Researcher: The target is an addiction module toxin of the HicA family, from Candidatus Thiodiazotropha endoloripes.

Target sequence: MDYDELVARLEQSGNNTRCNDLKAWLEDAGFNLKQGKGNHFVITHPQIDGFTTGSFDCGHGTNKPVKKPYITKILNHIVKRYEEEIRNYLESKK

Starting nanobody, numbered sequentially along the chain: QVQLQESGGGLVQPGGSLRLSCAASGTPLSRYETGWYRQAPGKERELVASIFADGVTFYAESVEGRFTISRDNVKNTLYLQMNSLKPEDTAMYYCRDFYDGSWGQGTQVTVSS

Computed backbone of the complex, before any changes:
Amino acid sequence: MDYDELVARLEQSGNNTRCNDLKAWLEDAGFNLKQGKGNHFVITHPQIDGFTTGSFDCGHGTNKPVKKPYITKILNHIVKRYEEEIRNYLESKK
Amino acid sequence: QVQLQESGGGLVQPGGSLRLSCAASGTPLSRYETGWYRQAPGKERELVASIFADGVTFYAESVEGRFTISRDNVKNTLYLQMNSLKPEDTAMYYCRDFYDGSWGQGTQVTVSS
Repeated sequence: MDYDELVARLEQSGNNTRCNDLKAWLEDAGFNLKQGKGNHFVITHPQIDGFTTGSFDCGHGTNKPVKKPYITKILNHIVKRYEEEIRNYLESKK
Repeated sequence: QVQLQESGGGLVQPGGSLRLSCAASGTPLSRYETGWYRQAPGKERELVASIFADGVTFYAESVEGRFTISRDNVKNTLYLQMNSLKPEDTAMYYCRDFYDGSWGQGTQVTVSS
């Protein structure tokens, strides 16, 4: 998956982004997800110096949708903020 | 161990203001995203506002322009300034440490005449 595909998935999914899909997309882009209490996940990226840690919650139950404010936050404040670093990471995987 | 204590809630008239505080211990609030959530009766808990470790803020659409999140790193305290309050803002308000997802006990905000 390349960077433009990641952005497109986050932009298109709206309120239908499932917890497991979001986790897989972020992990493929090099993010680590630390599970906190309940369905809380903390986002880190070991390949990005000075990365500002973000987070999200999954809904109750298995593979429920992630609420749109989290998707908007992740897209605009994490994925787009670190565009060049994520692109460089994805290129290094090839 | 993170411990969180909310305060500043109360009963206020429409158009009024309140300032919520969340005193934290066990970890610096400046290391992770932290924020405020609210839960109205019969509804799910929802994100109201958050502040990232570097100071960048995020607001839910329903409160943008009326609420301001801030953080005092010396006091290790998170604030929510709520202006132009509406009956729809009535809820239990919680702060949350996003390091491990700990919740505070909550503080009630009631907006009614």

Modeller: Every structure and binding effect discussed here is a computer prediction rather than a measurement.

Researcher: The first step is F58I, in the binder's CDR2. What does Phe58 touch, and how does the mutation fare?

Modeller: The starting design cannot be placed reliably on the target, so Phe58 has no assignable partners. The mutation is a predicted loss. The variant's placement is just as uncertain, leaving no contacts to explain the result, and the start remains our reference.

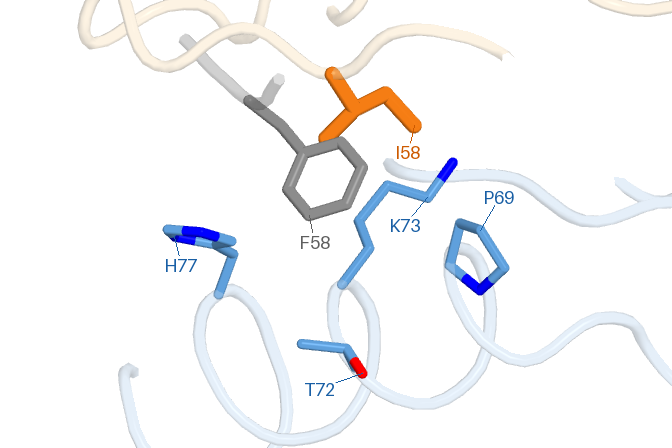
F58I near target Pro69, Thr72, Lys73 and His77, with the old side chain gray, the new one orange and target residues blue, as in all close-ups. Only one of the repeated predictions is pictured each time, with dashes for its possible hydrogen bonds; the description keeps to bonds found in a majority of the models.

Researcher: What about F98G in CDR3, where Phe98 likewise has no known partners?

Modeller: Predicted affinity rises, and this becomes the reference. The binder now takes a credible position, with Gly98 grazing target Val42. So faint a contact hardly explains the gain. Removing the ring may make room, or glycine may let the loop bend more suitably.

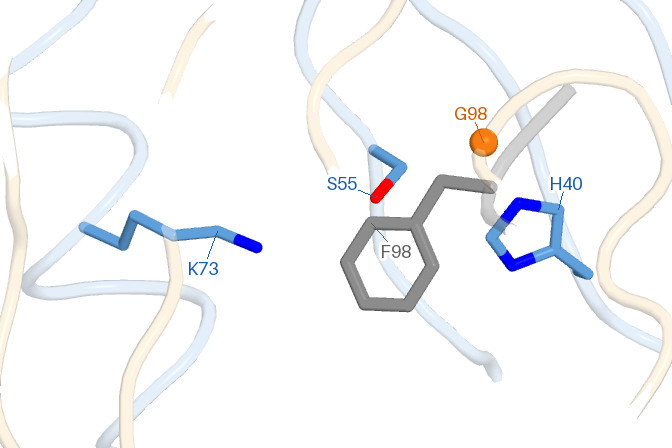
F98G with target His40, Ser55 and Lys73.

Researcher: Now F58I on this background. Binder Phe58 lies against Thr72, Lys73 and His77 of a target helix.

Modeller: The variant is inferior by the score, so Phe58 stays. With isoleucine, the binder's placement becomes unreliable again. A flat ring probably covers this stretch of helix better than a shorter, branched side chain.

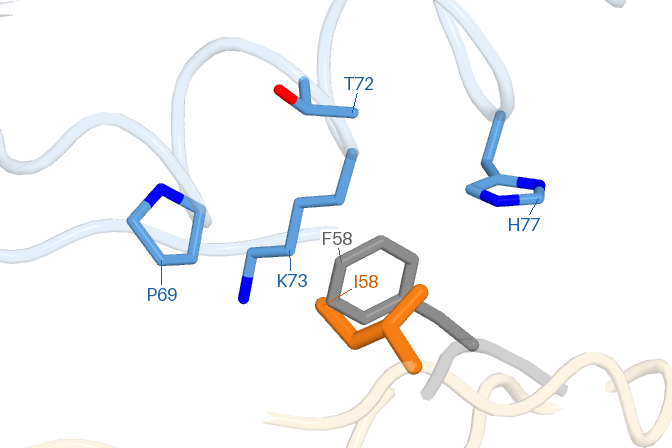
F58I beside target Pro69, Thr72, Lys73 and His77.

Researcher: Next is R96N in CDR3. Arg96 rests against target His40, hydrogen-bonds to it and forms a salt bridge with target Asp57.

Modeller: That brings a large predicted gain and a new reference. Asn96 keeps both interactions with His40 but gives up the salt bridge. Binder Glu33 gains a backbone hydrogen bond to target Thr53, while binder Tyr37 meets His40 and bonds to target Ser55. Glu33's packing against target Lys73 goes, as do bonds from binder Asp100 and Ser102 to target Lys37. I infer that the shorter side chain lets the binder settle better against the target's strands.

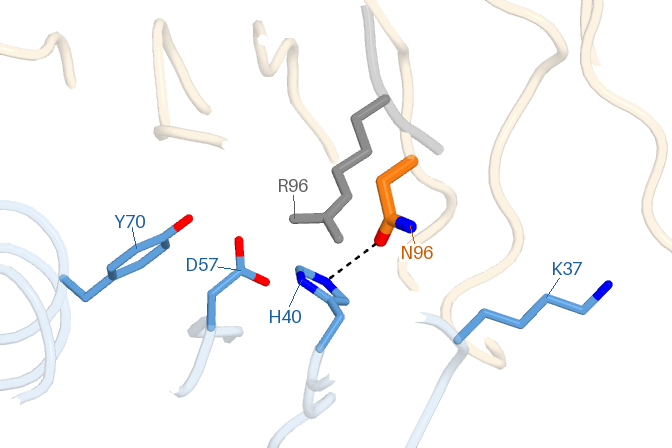
R96N with target Lys37, His40, Asp57 and Tyr70.

Researcher: And G98F, restoring the ring? Binder Gly98 only skims target Val42 and Thr53.

Modeller: Predicted affinity falls sharply. Phe98 makes the same faint contacts, but binder Glu33 loses hydrogen bonds to target Thr53 and Ser55 and leans on Lys73. Binder Trp103 also loses its bond to the target's Lys37 backbone. The ring seems to disturb its neighbours while adding little, so glycine stays.

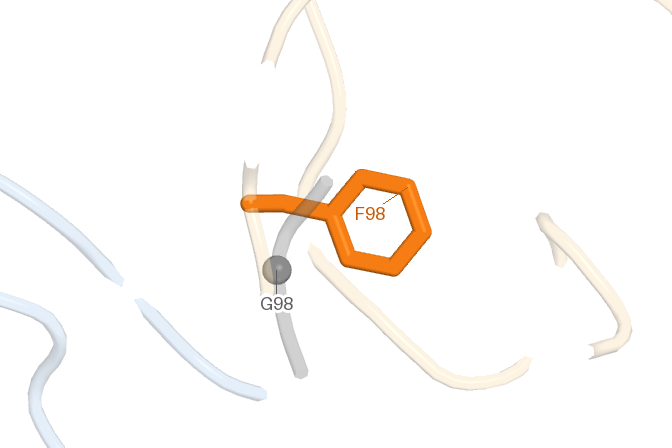
G98F, with no target residue near enough to draw.

Researcher: G98A puts just a methyl group at that same spot by Val42 and Thr53. What happens?

Modeller: It too is a large predicted loss. Ala98 additionally brushes target Gly54 and Ser55, while backbone hydrogen bonds vanish from binder Glu33 to target Thr53 and from binder Tyr99 to target Lys34. Either there is very little room, or the loop needs a backbone shape that favors glycine. We keep Gly98.

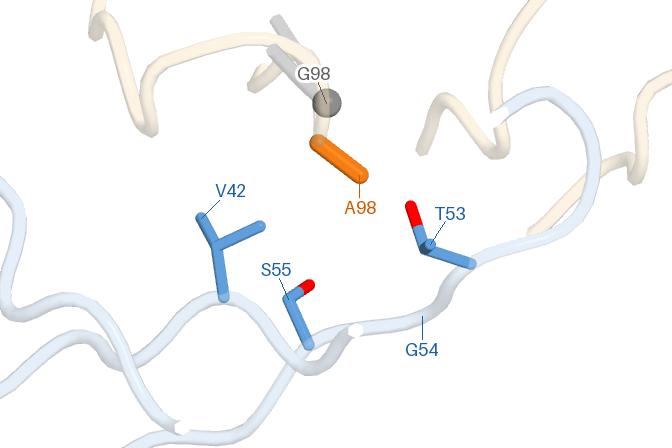
G98A with target Val42, Thr53, Gly54 and Ser55.

Researcher: Then F58W together with Y99D. Binder Phe58 covers target Pro69, Thr72, Lys73 and His77, and Tyr99 in CDR3 bonds through its backbone to target Lys34.

Modeller: The pair is far inferior by the score, and neither is kept. Trp58 holds Pro69 and Lys73 but loses Thr72 and His77. Asp99 preserves the backbone bond, and binder Trp103 gains contact with target Lys37. A poor fit for the larger ring is plausible, though I cannot separate it from the added charge.

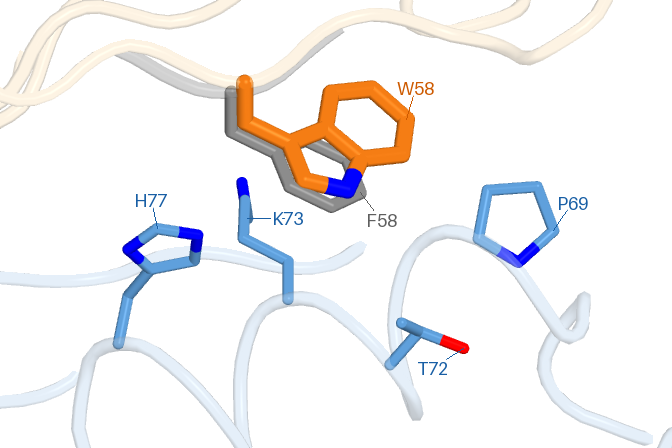
F58W with target Pro69, Thr72, Lys73 and His77.

Researcher: How does D100E fare? Asp100, in CDR3, lies at the fringe of target Lys34, Gly36 and Val42.

Modeller: There is a predicted gain, and Glu100 joins the reference. It only brushes Lys34 and Gly36, but binder Gly101 gains a backbone-to-backbone hydrogen bond with target Lys37, and binder Trp103 settles against that lysine. The charge is unchanged, so the benefit may come from how the longer side chain positions the loop.

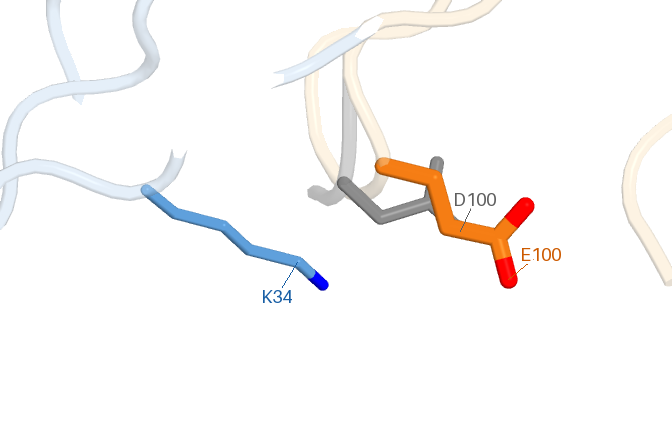
D100E near target Lys34.

Researcher: In CDR2, Phe52 sits against target Lys73 and His77. What does F52R do?

Modeller: Predicted affinity drops steeply, so Phe52 remains. Arg52 leaves the helix to hydrogen-bond with target Thr52 and the backbone of Thr52 and Thr53. Bonds from binder Tyr37 to target Ser55 and from binder Arg45 to target Gly38 disappear. The new polar contacts apparently cannot replace aromatic packing, and a positive charge may be unwelcome near Lys73.

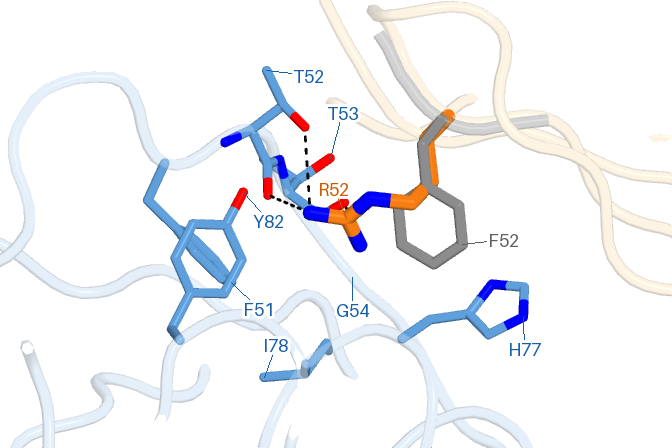
F52R with target Phe51, Thr52, Thr53, Gly54, His77, Ile78 and Tyr82.

Researcher: F58Y adds a hydroxyl to the binder ring that covers target Pro69, Thr72, Lys73 and His77.

Modeller: The result is a large predicted loss, and the reference stands. Tyr58 hydrogen-bonds to the Pro69 backbone and still lies against Pro69, Thr72 and Lys73, but no longer His77. Satisfying the hydroxyl may pull the ring out of its preferred position.

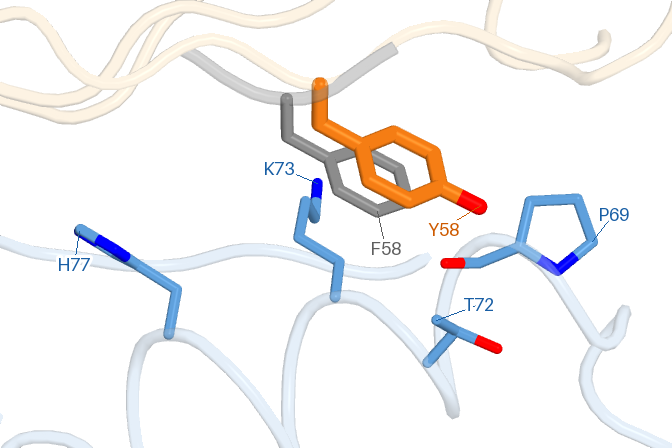
F58Y with target Pro69, Thr72, Lys73 and His77.

Researcher: What of G101R? Gly101, in CDR3, makes the backbone-to-backbone bond with target Lys37.

Modeller: By the score it is much inferior, so glycine is retained. Arg101 gives up that bond to lie against target His40 and hydrogen-bond with it. Binder Tyr37 loses both His40 and Ser55, and binder Arg45 loses its bond to target Gly38. The arginine seems to compete for a site that the framework tyrosine already serves.

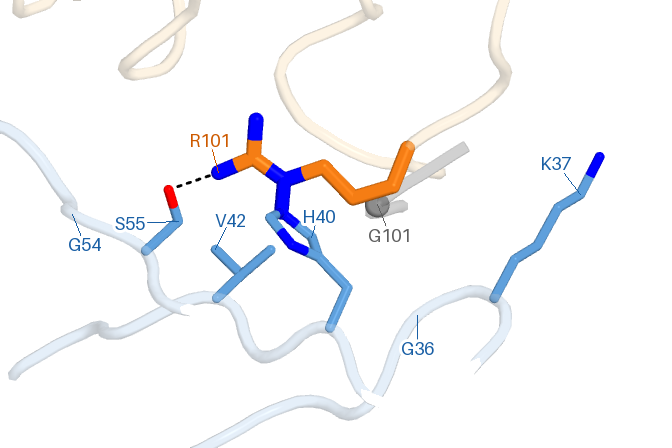
G101R with target Gly36, Lys37, His40, Val42, Gly54 and Ser55.

Researcher: Next come A53W and Y99Q together. Ala53 in CDR2 nestles against target Thr52, and binder Tyr99 has its backbone bond to target Lys34.

Modeller: Predicted affinity falls a long way, and both are dropped. Trp53 leaves Thr52 and merely grazes target Arg81 and Tyr82, while Gln99 retains only a faint contact with Lys34. Binder Arg31 and Glu44 reach target Phe51 and His60 respectively, but Arg45 loses its bond to target Gly38. Tryptophan may be too bulky here, though this pair cannot establish that.

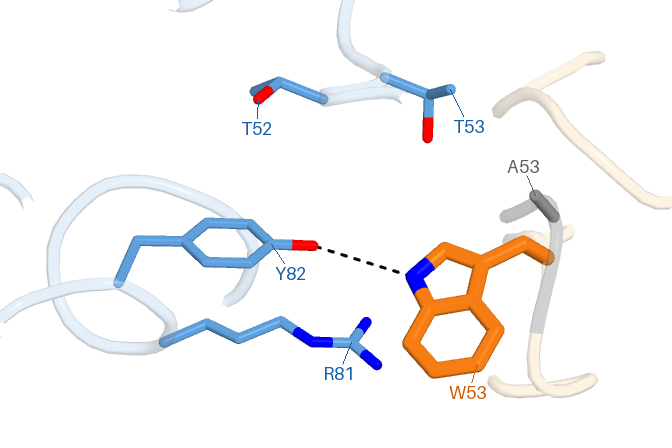
A53W with target Thr52, Thr53, Arg81 and Tyr82.

Researcher: And A53V alone, at that same contact with target Thr52?

Modeller: Predicted affinity is essentially unchanged, so the reference keeps alanine. Val53 stays against Thr52 and adds a backbone hydrogen bond to it, and binder Glu44 bonds to the target's His60 backbone. A slightly larger group seems to fit, but the extra bonds bring no clear benefit.

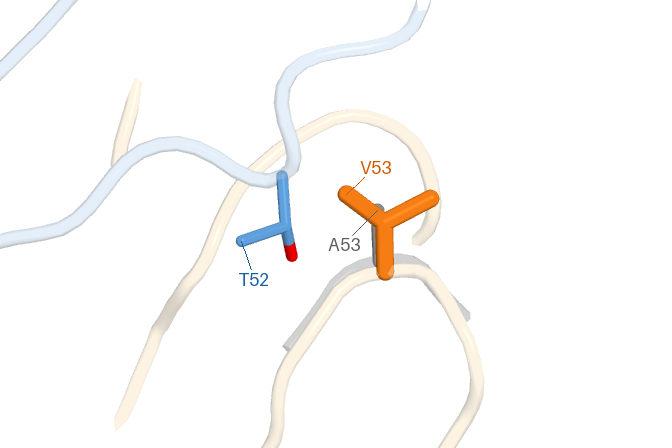
A53V beside target Thr52.

Researcher: Now V56I with Y99V. Val56 in CDR2 just reaches target His77, and binder Tyr99 still bonds through its backbone to target Lys34.

Modeller: This pair is superior by the score, and both enter the reference. Ile56 lightly touches target His77 and Arg81, and Val99 skims Lys34 and Val42. Binder Phe52 gains target Ile78, and Glu100 forms a salt bridge with Lys34, although Asn96 no longer lies snugly against target His40. The benefit may come through those neighbours, but neither mutation can take sole credit.

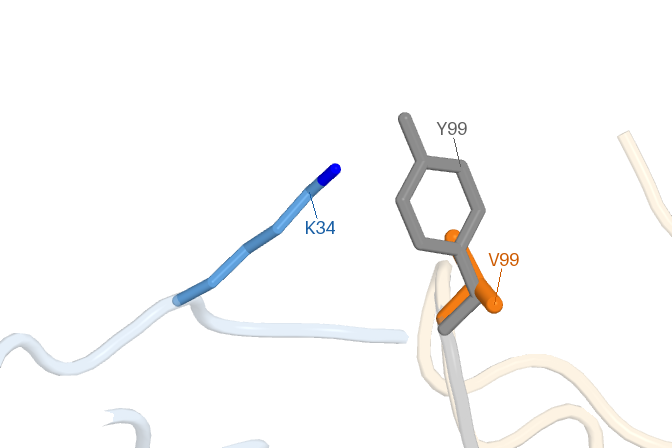
Y99V near target Lys34.

Researcher: Does F58Y behave differently on this background? Binder Phe58 still covers target Pro69, Thr72, Lys73 and His77.

Modeller: It is again a large predicted loss, and Phe58 stays. Tyr58 bonds to the Pro69 backbone, this time keeping Lys73 and His77 while losing its packing with Pro69 and Thr72. Binder Phe52 also loses target Ile78. In both backgrounds the hydrogen bond comes with less coverage of the helix, which probably outweighs it.

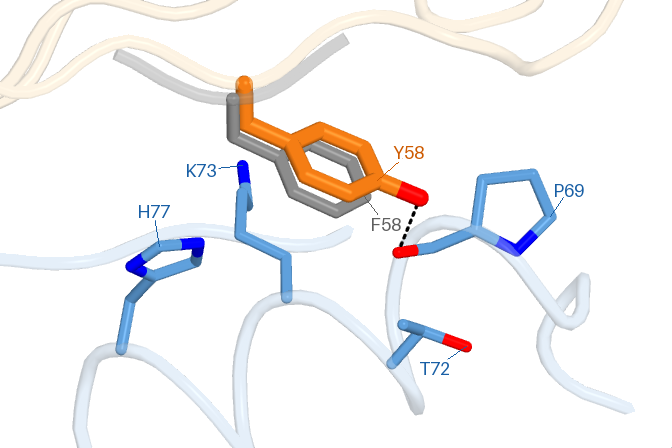
F58Y alongside target Pro69, Thr72, Lys73 and His77.

Researcher: In CDR1, Tyr32 rests against target Thr53. What about Y32M?

Modeller: Predicted affinity falls, so tyrosine is kept. Met32 makes only glancing contact with target Thr52 and Thr53, and the salt bridge from binder Glu100 to target Lys34 goes. The rigid ring probably offers a steadier surface than flexible methionine, and may also help support CDR3.

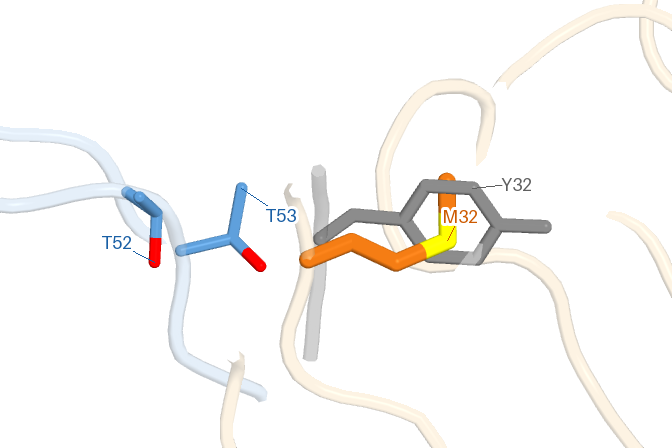
Y32M with target Thr52 and Thr53.

Researcher: Then S50W and D54G, both in CDR2. Ser50 grazes target Lys73, and Asp54 forms a salt bridge with target Arg81.

Modeller: The variant is far inferior by the score and is set aside. It has no dependable placement, so I cannot describe new contacts. Tryptophan could crowd the interface near Lys73, and glycine removes the charge that pairs with Arg81. Either or both could be responsible.

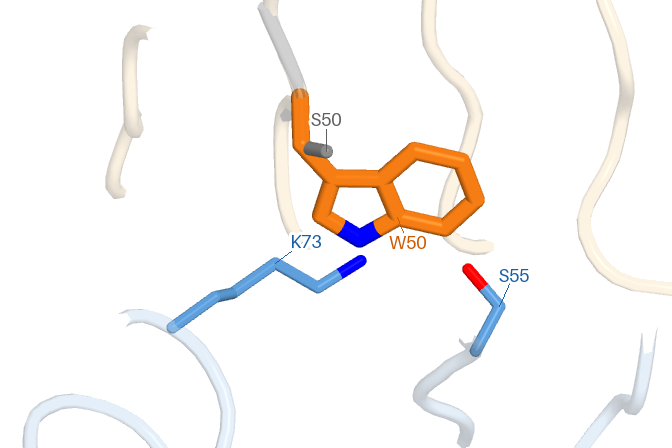
S50W, with the variant laid onto the reference's pose, near target Ser55 and Lys73.

Researcher: N96R puts arginine back where binder Asn96 hydrogen-bonds to target His40. What follows?

Modeller: A steep fall in predicted affinity, so Asn96 stays. Arg96 bonds to and lies against His40 and regains the salt bridge with target Asp57. Binder Glu44 also pairs with target Lys67. Yet binder Glu33 loses its backbone bond to target Thr53, Tyr37 loses His40, and Ala53 loses target Thr52. This largely mirrors R96N, suggesting that a close fit against the strands matters more than the added charge pairs.

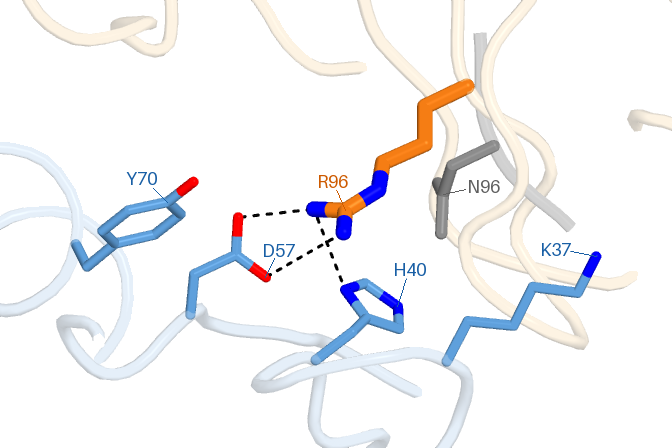
N96R with target Lys37, His40, Asp57 and Tyr70.

Researcher: And V99Q? Binder Val99 has only slight contact with target Lys34 and Val42.

Modeller: The two are about level by the score, and the reference keeps valine. Gln99 just brushes Lys34, so valine's side chain seems to add little specific. That also points toward tryptophan as the problem in the A53W and Y99Q pair, although the background differs.

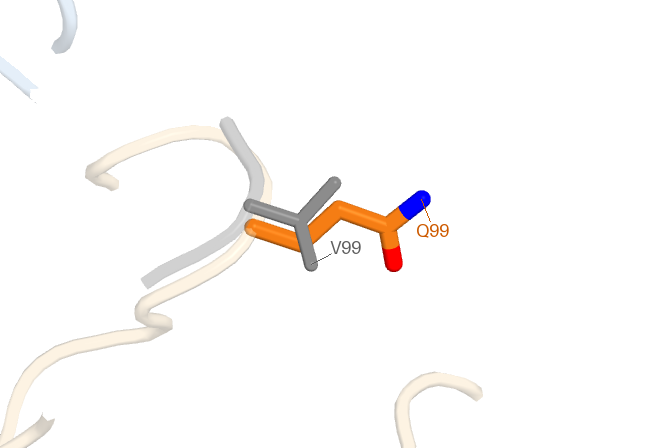
V99Q, with no target residue close enough to draw.

Researcher: Which design comes out best overall?

Modeller: The one carrying V56I, R96N, F98G, Y99V and D100E. It shows a large predicted gain over the start, and its interface is modelled with confidence.

Final sequence: QVQLQESGGGLVQPGGSLRLSCAASGTPLSRYETGWYRQAPGKERELVASIFADGITFYAESVEGRFTISRDNVKNTLYLQMNSLKPEDTAMYYCNDGVEGSWGQGTQVTVSS

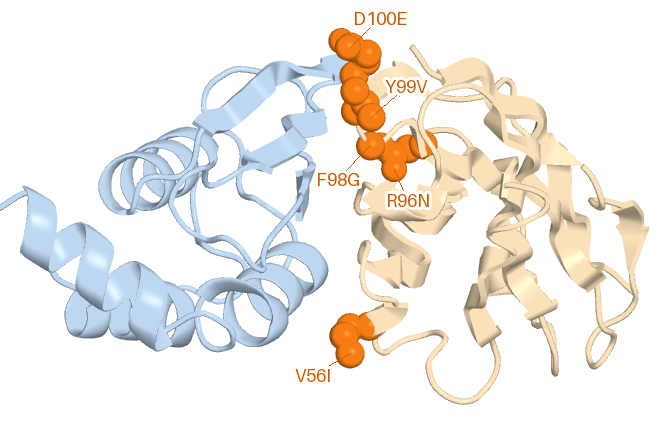
The final complex, with the target pale blue, the binder pale orange and side chains that differ from the start as orange spheres.

Researcher: So what does this target want from a binder?

Modeller: Against the target's helical face, the predictions favor phenylalanine at binder positions 52 and 58, which together cover Pro69, Thr72, Lys73, His77 and Ile78. Nearby, they favor binder Tyr32 against target Thr53 and a small residue at binder position 53 against target Thr52.

Along the strands, they favor compact, polar Asn96 at target His40 and glycine at binder positions 98 and 101. These appear to let binder Glu33 bond to target Thr53 and Ser55, binder Tyr37 reach His40 and Ser55, and binder Gly101 and Trp103 hold target Lys37. Glutamate is preferred to aspartate at binder position 100 and ends up paired with target Lys34, while position 99 accepts valine or glutamine.

Other modelled contacts are never tested in isolation. Binder Glu33, Arg45 and Asp54 form salt bridges with target Lys73, Asp57 and Arg81 respectively, and framework Glu44 and Leu47 meet target His60 and Tyr70.

The predictions argue against arginine at binder positions 52, 96 and 101, even a methyl group at 98, methionine at 32, and isoleucine or tyrosine at 58. Tryptophan at 50, 53 or 58 is suspect, though it appears only in paired mutations. Overall, they favor preserving aromatic packing and the close fit along the strands over adding a hydrogen bond or salt bridge that disturbs either.